# Side-chain substitutions in a minibinder against Immunity protein 50

A tyrosine on one strand of Immunity protein 50, from Pseudomonas, offers a binder both an aromatic ring to pack against and a hydroxyl group for hydrogen bonding. The site around it takes in other strand residues, loops and short helical stretches. What follows describes structures and changes in binding that were predicted by computation, none of them measured.

The target sequence, possibly a single domain of the protein, was: MWTSAISNKKQWTSIFGETYSPSSMRTSYVMLDGNSICIKLSSKIEQAVPKKWLTKNYNEYAFQLYIVDIENFNVENFNFSGTTTLTIEGKSSDYKITIKFENNCVVTCQAKNISIANITAYNNDGAV

The starting minibinder, of 69 residues, was: NPHFEFMELLKMSKKELKKALQAYGKEAKLTKKDKKELDQIIKDLENGADQQKVVDSFSYLMFLVEFNN

Predicted starting complex, target first:
């Protein structure tokens, strides 16, 4: 469960609890910033959430994933979009990270820290 | 309330980060509980806490302040 590697898990667990990891994610964008990257990810709301979200009938959430102090960044089949999966191995200061996007795009890197910011919820009806 | 981007905070020196925390405490509408937490984050920074952890704690505090408003 990749969410266990988040350096400040309280942002995540205060909303989703201790045992939640999204079953599916999509990438909106990847931003490169020096030796770090930010990935904007979204997922469907698929379990009980805080009452503030329930009263607004939100169906999707988004967040920024920061991968900090990256080394050995490699991209196969460049395509930072669509359905995204994340595998994190190792420990703080020594993470091995694999990110898979659509069309066989694979990113691998080593990084010191994984952080979450700007968790927001909204309605994405997908328009019927 | 004042806004700080996550990477902006990570790039700050220790002195700059302390000033940002103090400015947030002065300008943001904080409860007594939130002010106490902010003061603890500042104390941890002064005592040599890892900057990544300080930034994570600050980011979480800002999230809670906005989430509860």
């Amino acid at each position: 469960m990749w969410t266990s590697a988040i350096s400040n898990k309280k942002q995540w667990t205060s909303i989703f609890g201790e045992t939640y990891s999204p079953s599916s994610m999509r990438t909106s964008y990847v931003m490169l910033d020096g030796n770090s990257i930010c990935i904007k990810l979204s997922s469907k709301i698929e379990q009980a959430v805080p009452k503030k979200w329930l009263t607004k009938n939100y169906n999707e959430y988004a967040f920024q994933l920061y991968i900090v102090d990256i080394e050995n960044f490699n991209v196969e089949n460049f395509n930072f979009s669509g359905t995204t999966t994340l595998t994190i191995e190792g420990k703080s200061s020594d993470y091995k990270i694999t990110i898979k996007f659509e069309n066989n795009c694979v990113v691998t890197c080593q990084a010191k820290n994984i952080s979450i910011a700007n968790i927001t919820a909204y309605n994405n009806d997908g328009a019927v | 309330n004042p806004h700080f981007e996550f990477m902006e905070l990570l790039k700050m020196s220790k002195k700059e980060l302390k000033k940002a925390l103090q400015a947030y405490g002065k300008e943001a509408k904080l409860t007594k509980k939130d002010k106490k937490e902010l003061d603890q984050i500042i104390k941890d920074l002064e005592n040599g806490a890892d900057q990544q952890k300080v930034v994570d704690s600050f980011s979480y505090l800002m999230f809670l302040v906005e989430f509860n408003n």

The binder's first helix lay against this tyrosine, Tyr66, while its fourth helix ran from target Asn113 and Ser115, past Gln11, to Trp53. Each mutant was made from and compared with the current lead, initially the starting design.

## 1. S59M+F63T

Both mutations lay in the fourth helix, where Ser59 grazed target Gln11 and Ala117, and Phe63 packed against target Gln11 and Ile15. Computed binding went down, and the pair was discarded. No reliable complex emerged. Losing the ring may have left this helix poorly supported, although the two mutations could not be separated.

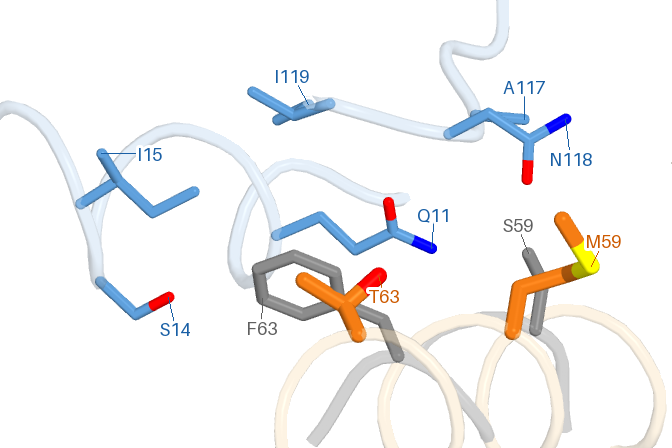
F63T and S59M near target Gln11, Ile15 and Ala117, with old side chains gray, new ones orange and target residues blue. In every panel, a dashed line is a polar contact in that particular model; only those that persist from model to model count as bonds in the text.

## 2. F6R+D56I+F63L

In the first helix, Phe6 rested on target Tyr66, Ser115 and Ala117. In the fourth, Asp56 hydrogen-bonded to target Ser7, Ser115 and Asn8, and Phe63 covered target Gln11 and Ile15. The mutant was predicted to bind more weakly and could not be placed with confidence. Removing two rings and a polar anchor together was plausibly too disruptive.

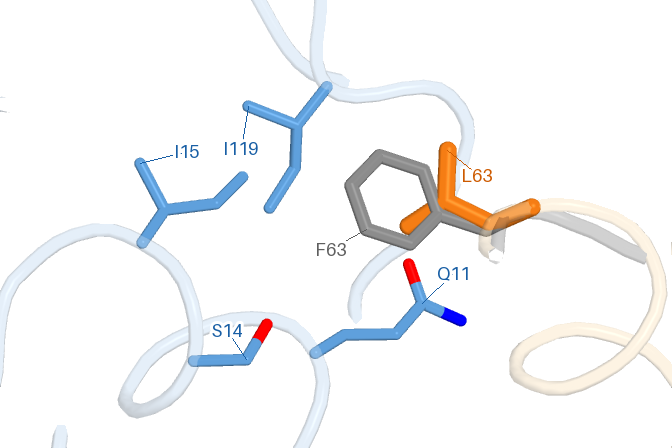
F63L, laid onto the earlier design's pose, near target Gln11 and Ile15.

## 3. E5L+F6Y+F63T

Binder Glu5, a loop residue brushing target Tyr66 and Asn118, became leucine. Phe6 gained a hydroxyl beside the same tyrosine, and Phe63 gave up its ring at target Gln11 and Ile15. This combination scored below the current lead. Its binding mode was uncertain, though sharing F63T with the first mutant cast suspicion on that mutation in this background.

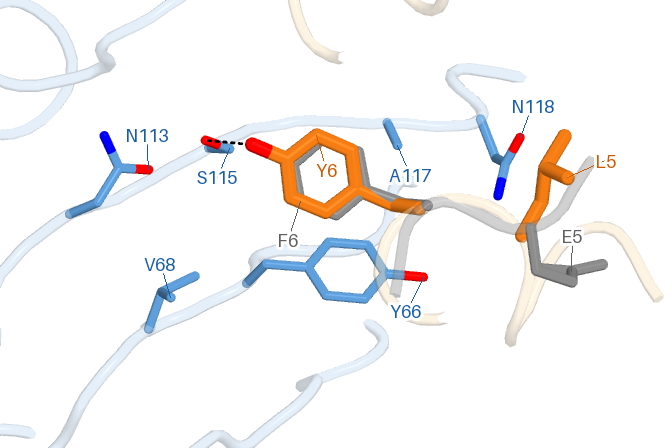
F6Y and E5L near target Tyr66, Ser115 and Asn118.

## 4. E5D

Binder Glu5, only lightly in contact with target Tyr66 and Asn118, was shortened by one methylene group. Computed binding hardly moved, and the mutation was not kept. Aspartate still skimmed the tyrosine, as might be expected of a conservative exchange at the rim.

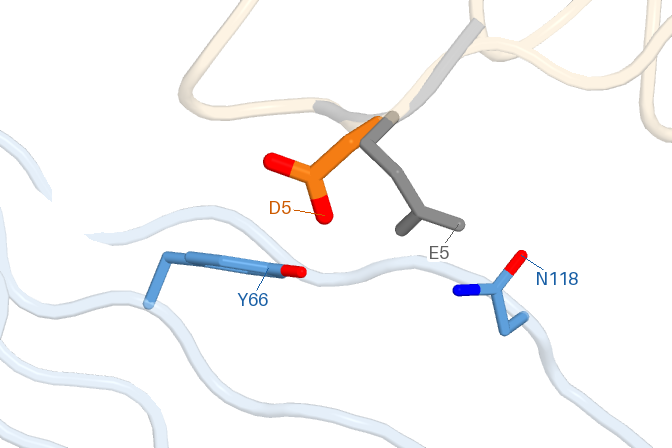
E5D beside target Tyr66 and Asn118.

## 5. Y60E+F63R+F67T

Three aromatic residues of the fourth helix became charged or polar. Tyr60 had lain against target Lys10, Gln11 and Ser14, Phe63 against target Gln11 and Ile15, and Phe67 against target Pro50, Lys52 and Trp53. The changes were expected to hurt binding. No dependable pose was found, perhaps because so much packing surface disappeared at once.

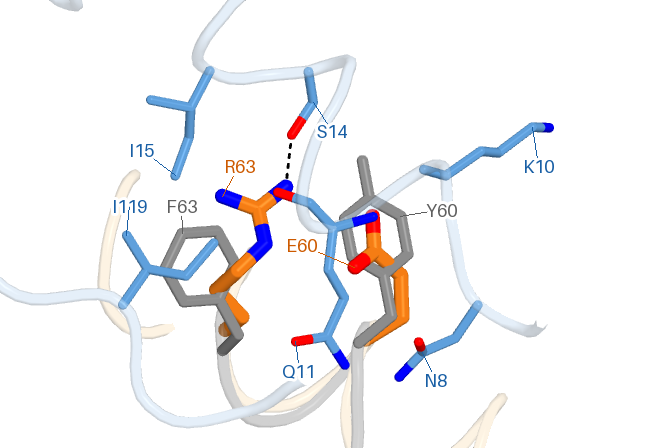
Y60E and F63R near target Lys10, Gln11, Ser14 and Ile15.

## 6. D56E+F63T

Binder Asp56, bonded to target Ser7 and Ser115, was lengthened, while threonine replaced Phe63 over target Gln11 and Ile15. The pair was predicted to bind worse, leaving the starting design as the current lead. Without a trustworthy complex, contacts could not explain the decline, but F63T was again involved.

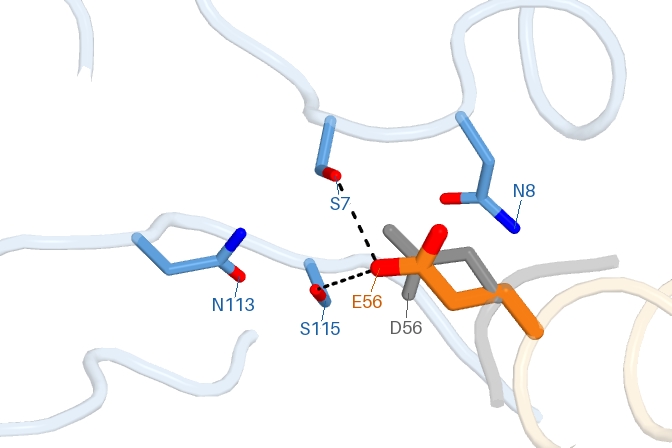
D56E near target Ser7, Asn8, Asn113 and Ser115.

## 7. D56E

The same extension of binder Asp56, between target Ser7, Asn8 and Ser115, was made alone. It scored about level with the current lead and was not adopted. Glutamate kept the bonds to the serines, while binder Gln52 lost its own to target Ser115. By inference, the preceding decline had depended on F63T.

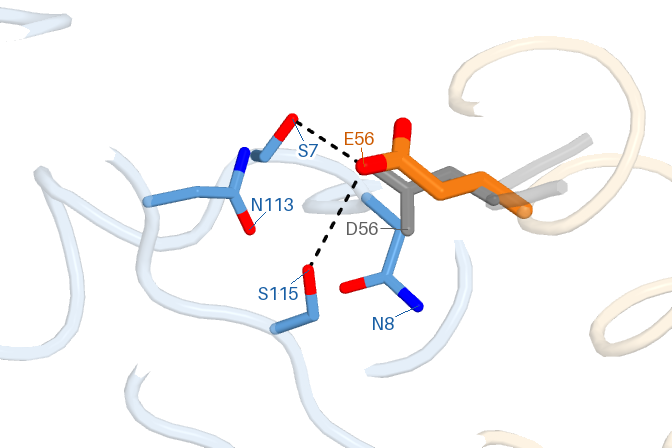
D56E among target Ser7, Asn8 and Ser115.

## 8. M7F

Met7, in the first helix, packed against target Ser36 and Tyr66. Replacing it with phenylalanine left computed binding essentially unchanged. The ring kept those partners and reached target Met31, Asp33, Ile37 and Cys38, but binder Phe6 slipped off target Ala117. Wider coverage of the strands was apparently insufficient by itself, and the current lead stood.

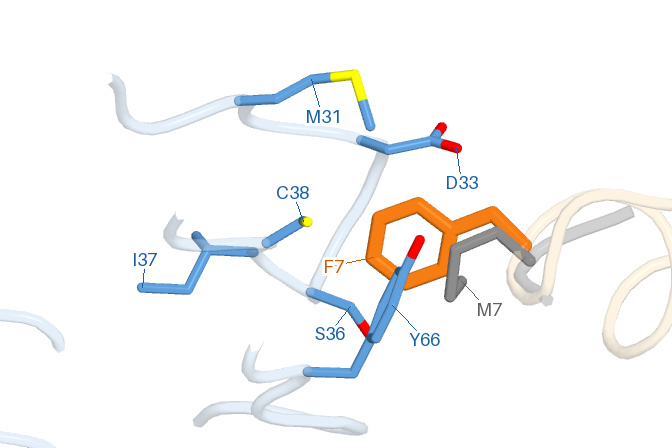
M7F against target Met31, Ser36, Cys38 and Tyr66.

## 9. H3F+M7F+N69Q

The mutation of Met7, beside target Ser36 and Tyr66, was joined by two in the binder's terminal loops. His3 had no lasting partner, and Asn69 only skirted target Lys52. Predicted binding stayed about the same. Phe7 spread over the strands as before, while Phe6 lost target Ala117 and Gln52 its bond to target Asn113. Neither terminal mutation added a contact, suggesting that both were peripheral.

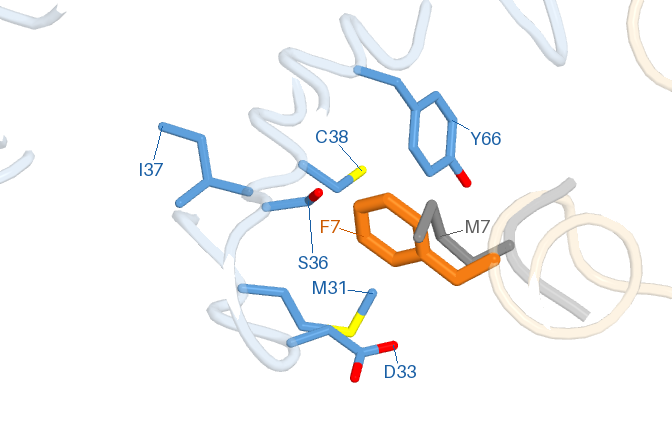
M7F near target Asp33, Ile37 and Tyr66.

## 10. F6I

A branched aliphatic side chain replaced the ring of binder Phe6 on target Tyr66, Ser115 and Ala117. This was expected neither to help nor to hurt, and it was not retained. Isoleucine kept the tyrosine and alanine contacts. New hydrogen bonds, from binder Glu5 to target Tyr66 and binder Ser59 to target Asn8, may have offset the smaller surface.

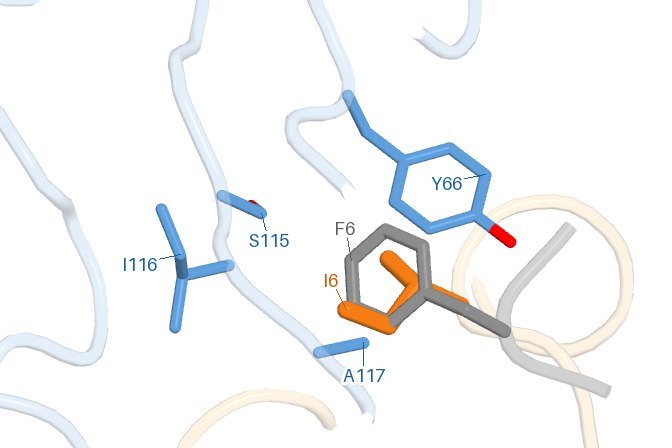
F6I beside target Tyr66, Ser115 and Ala117.

## 11. F6I+D56N+Y60F

Alongside the change to Phe6 at target Tyr66, Asp56 lost its charge near target Ser7 and Ser115, and Tyr60 its hydroxyl near target Lys10, Gln11 and Ser14. The mutant scored much like the current lead, which remained in place. Phe60 preserved the ring's contacts, Ile6 met the target tyrosine, and Asn56 bonded to the backbone of target Ser7, while binder Leu10 and Gln52 shed contacts. Neither the charge nor the hydroxyl seemed essential in this setting.

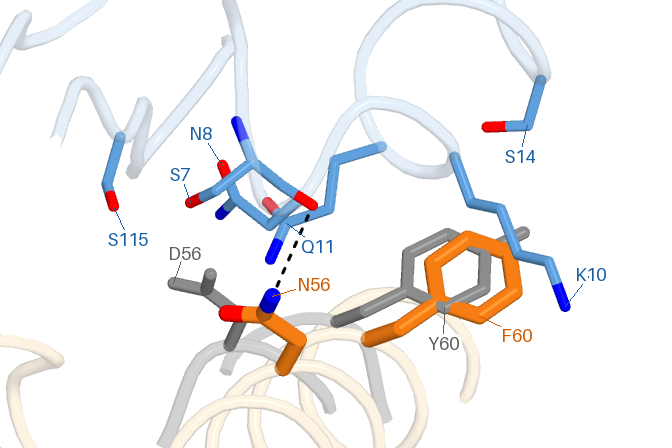
Y60F and D56N near target Ser7, Asn8, Lys10 and Gln11.

## 12. L10V+D56P+F67E

Leu10, in the first helix, touched target Val68; Asp56 bonded to target Ser7 and Ser115; and Phe67 sat against target Pro50, Lys52 and Trp53. With all three replaced, computed binding fell and the pose became uncertain. Proline could have distorted the fourth helix, and glutamate would poorly replace a ring beside tryptophan, but neither effect was isolated.

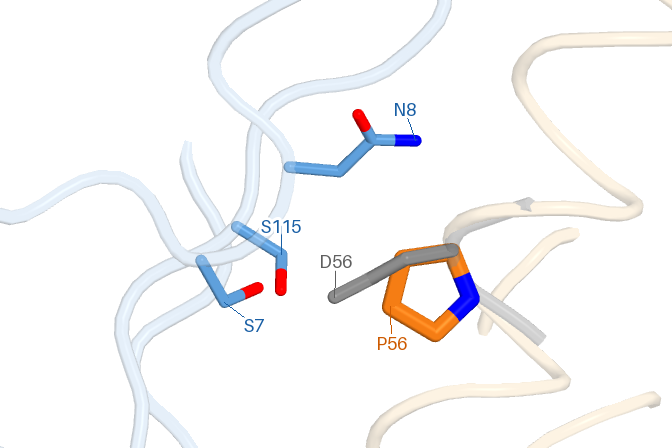
D56P, superimposed on the earlier design's pose, near target Ser7, Asn8 and Ser115.

## 13. D56S+N69Y

Binder Asp56 was shortened at target Ser7 and Ser115, and the terminal Asn69, just reaching target Lys52, became aromatic. Weaker binding was predicted, with no convincing arrangement of the chains. Serine may have lacked the reach of aspartate, asparagine and glutamate, although the new tyrosine could also have contributed.

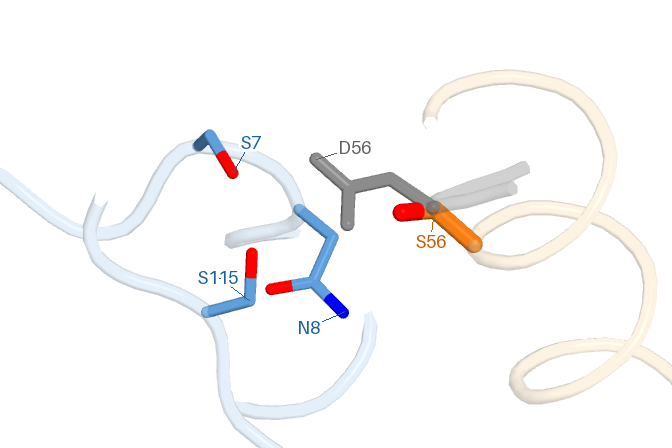
D56S near target Ser7, Asn8 and Ser115.

## 14. M7F+Q52L+S59M

In the starting design, still the current lead, Met7 touched target Ser36 and Tyr66. On the fourth helix, Gln52 hydrogen-bonded to target Asn113 and Ser115, and Ser59 grazed target Gln11 and Ala117. The triple mutant was predicted to bind far more tightly and became the current lead.

Phe7 again extended to target Met31, Asp33, Ile37 and Cys38. Leu52 leaned on target Asn113 without hydrogen bonds, and Met59 made only glancing contacts. Binder Phe6 left target Ala117 and took over target Val68 from Leu10. Because M7F alone had been neutral, the gain presumably needed Q52L, S59M or both. The contacts did not explain its size, though leucine and methionine both favor helices and may have steadied this one.

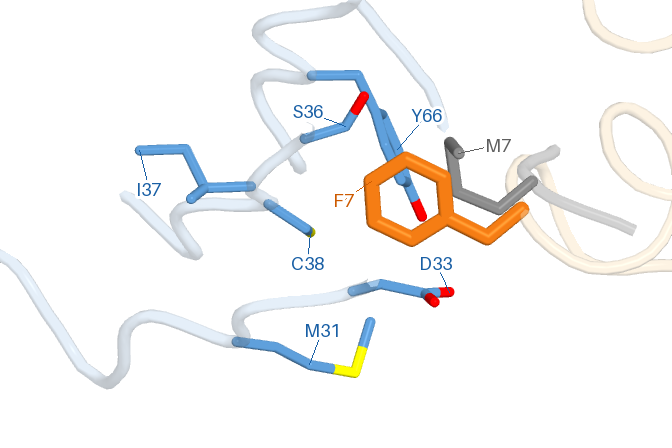
M7F over target Met31, Asp33, Cys38 and Tyr66.

## 15. D56E

In the new background, binder Asp56 bonded to target Ser7 and Ser115 and packed against Asn8. On its replacement by glutamate, computed binding went up, and the mutation was carried forward. Glu56 kept those interactions and also bonded to target Asn113, while binder Lys53 gained a bond to target Ser7. The same mutation had earlier been neutral, so Q52L may have freed polar partners for the longer acid.

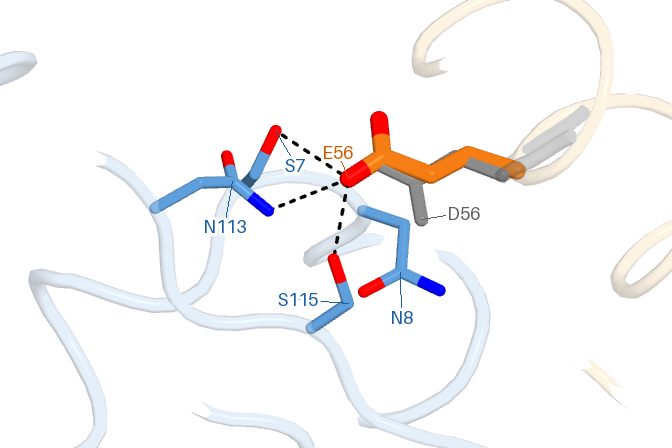
D56E with target Ser7, Asn113 and Ser115.

## 16. Y60T+F63T

Threonines replaced binder Tyr60, which lay on target Lys10 and Gln11, and Phe63, which lay on target Gln11 and Ile15. The mutant scored above the current lead and succeeded it.

Thr60 hydrogen-bonded to target Asn8 and Gln11. Thr63 bonded to target Gln11 and the backbone of Asn118, and packed against Ile119. Binder Met59 and Leu64 settled onto target Ala117 and Ser14, respectively, and Glu5 bonded to target Tyr66. Small polar side chains may have let the helix sit closer. Given its earlier showings, F63T probably depended on Y60T, the previously retained mutations, or both.

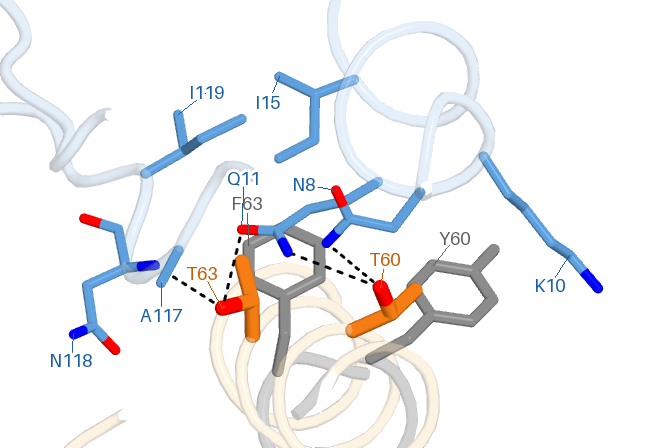
F63T and Y60T near target Asn8, Gln11, Asn118 and Ile119.

## 17. F6N+T60S

Binder Phe6, on target Tyr66 and Ser115, became polar, and Thr60 lost its methyl group beside target Asn8, Lys10 and Gln11. Computed binding dropped sharply. Asn6 still touched the tyrosine and bonded to target Gln64, while Ser60 kept its hydrogen bonds but no longer packed. Binder Glu5 and Lys53 also lost their bonds. Reduced nonpolar contact at either mutated position was a likely cause, and neither mutation was kept.

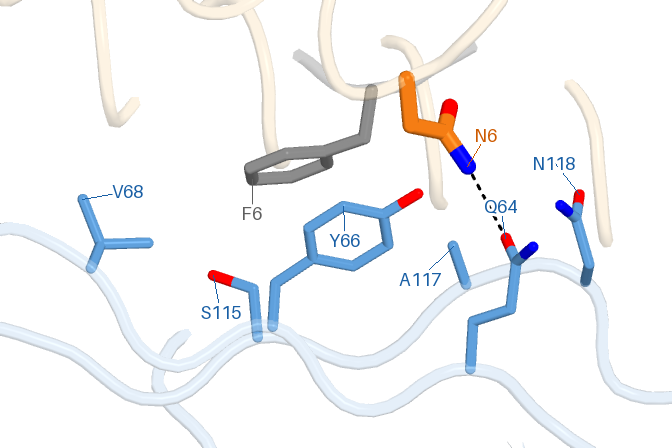
F6N near target Gln64, Tyr66 and Ser115.

## 18. K11R+K53L+E56Y

Lys11, in the first helix, formed a salt bridge with target Asp33. In the fourth, Lys53 bonded to target Ser7, and Glu56 to target Ser7, Asn113 and Ser115. The mutant was predicted to bind far worse and had no well-defined pose. Since arginine preserved the charge, the likelier cause was disruption of the polar network by leucine and the bulky tyrosine.

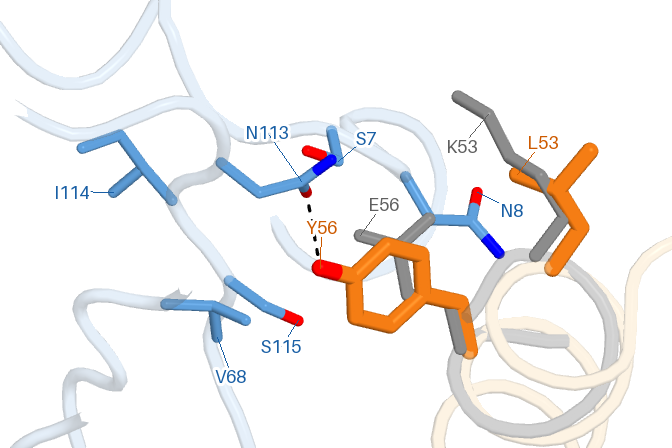
E56Y and K53L near target Ser7, Asn113 and Ser115.

## 19. F6I+E56D

Isoleucine replaced binder Phe6 on target Tyr66 and Ser115, while Glu56, bridging target Ser7, Asn113 and Ser115, reverted to aspartate. The pair scored far below the current lead. Ile6 contacted target Tyr66 and Ala117, but Asp56 held only target Ser7, which binder Lys53 released. The shorter acid probably explained part of the loss, although F6I, neutral in the starting design, may have mattered here.

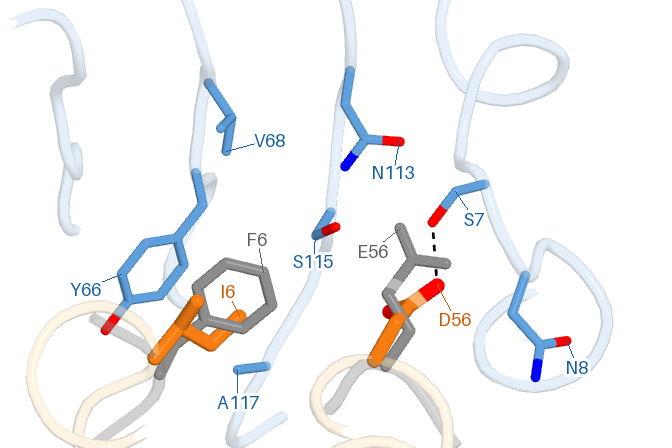
E56D and F6I near target Ser7, Tyr66, Asn113 and Ser115.

## The final design and the preferences of the site

The best design was mutant 16, which carried M7F+Q52L+D56E+S59M+Y60T+F63T. It was predicted to bind far more tightly than the starting design, with a confidently modelled interface.

Its sequence was: NPHFEFFELLKMSKKELKKALQAYGKEAKLTKKDKKELDQIIKDLENGADQLKVVESFMTLMTLVEFNN

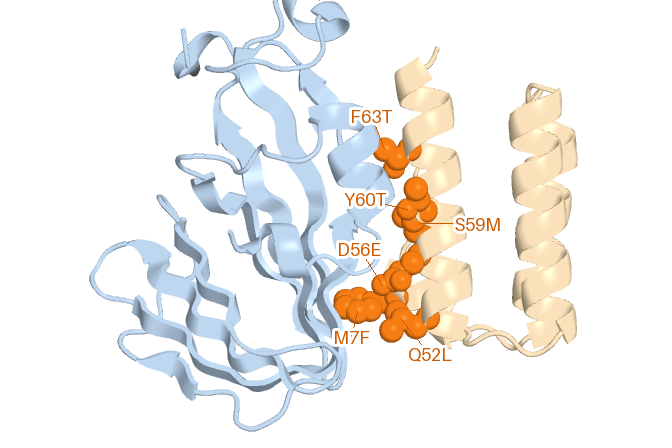
The final complex, with the target pale blue, the binder pale orange and side chains that differ from the start as orange spheres.

On the binder's first helix, the predictions favored hydrophobic side chains at positions 6 and 7, over target Tyr66 and the adjoining strand residues, with Lys11 retained opposite target Asp33. At the far end of the fourth helix, Leu64 and Phe67 covered target Ile15, and the ring also met target Pro50 and Trp53, although neither position was tested alone.

Between these patches, the predictions favored polar groups of suitable reach. Glutamate at binder position 56 linked target Ser7, Asn113 and Ser115, supported by binder Lys53, and threonines at 60 and 63 combined hydrogen bonding with packing around target Gln11. These preferences appeared in a binder already carrying Phe7, Leu52 and Met59, and may not transfer singly.

The predictions disfavored combinations that put proline, serine, isoleucine or tyrosine at binder position 56, made position 6 or 67 polar, or removed the ring at 63 from the starting background. Each of these warnings came from mutants with several changes, so none established the cost of a single residue.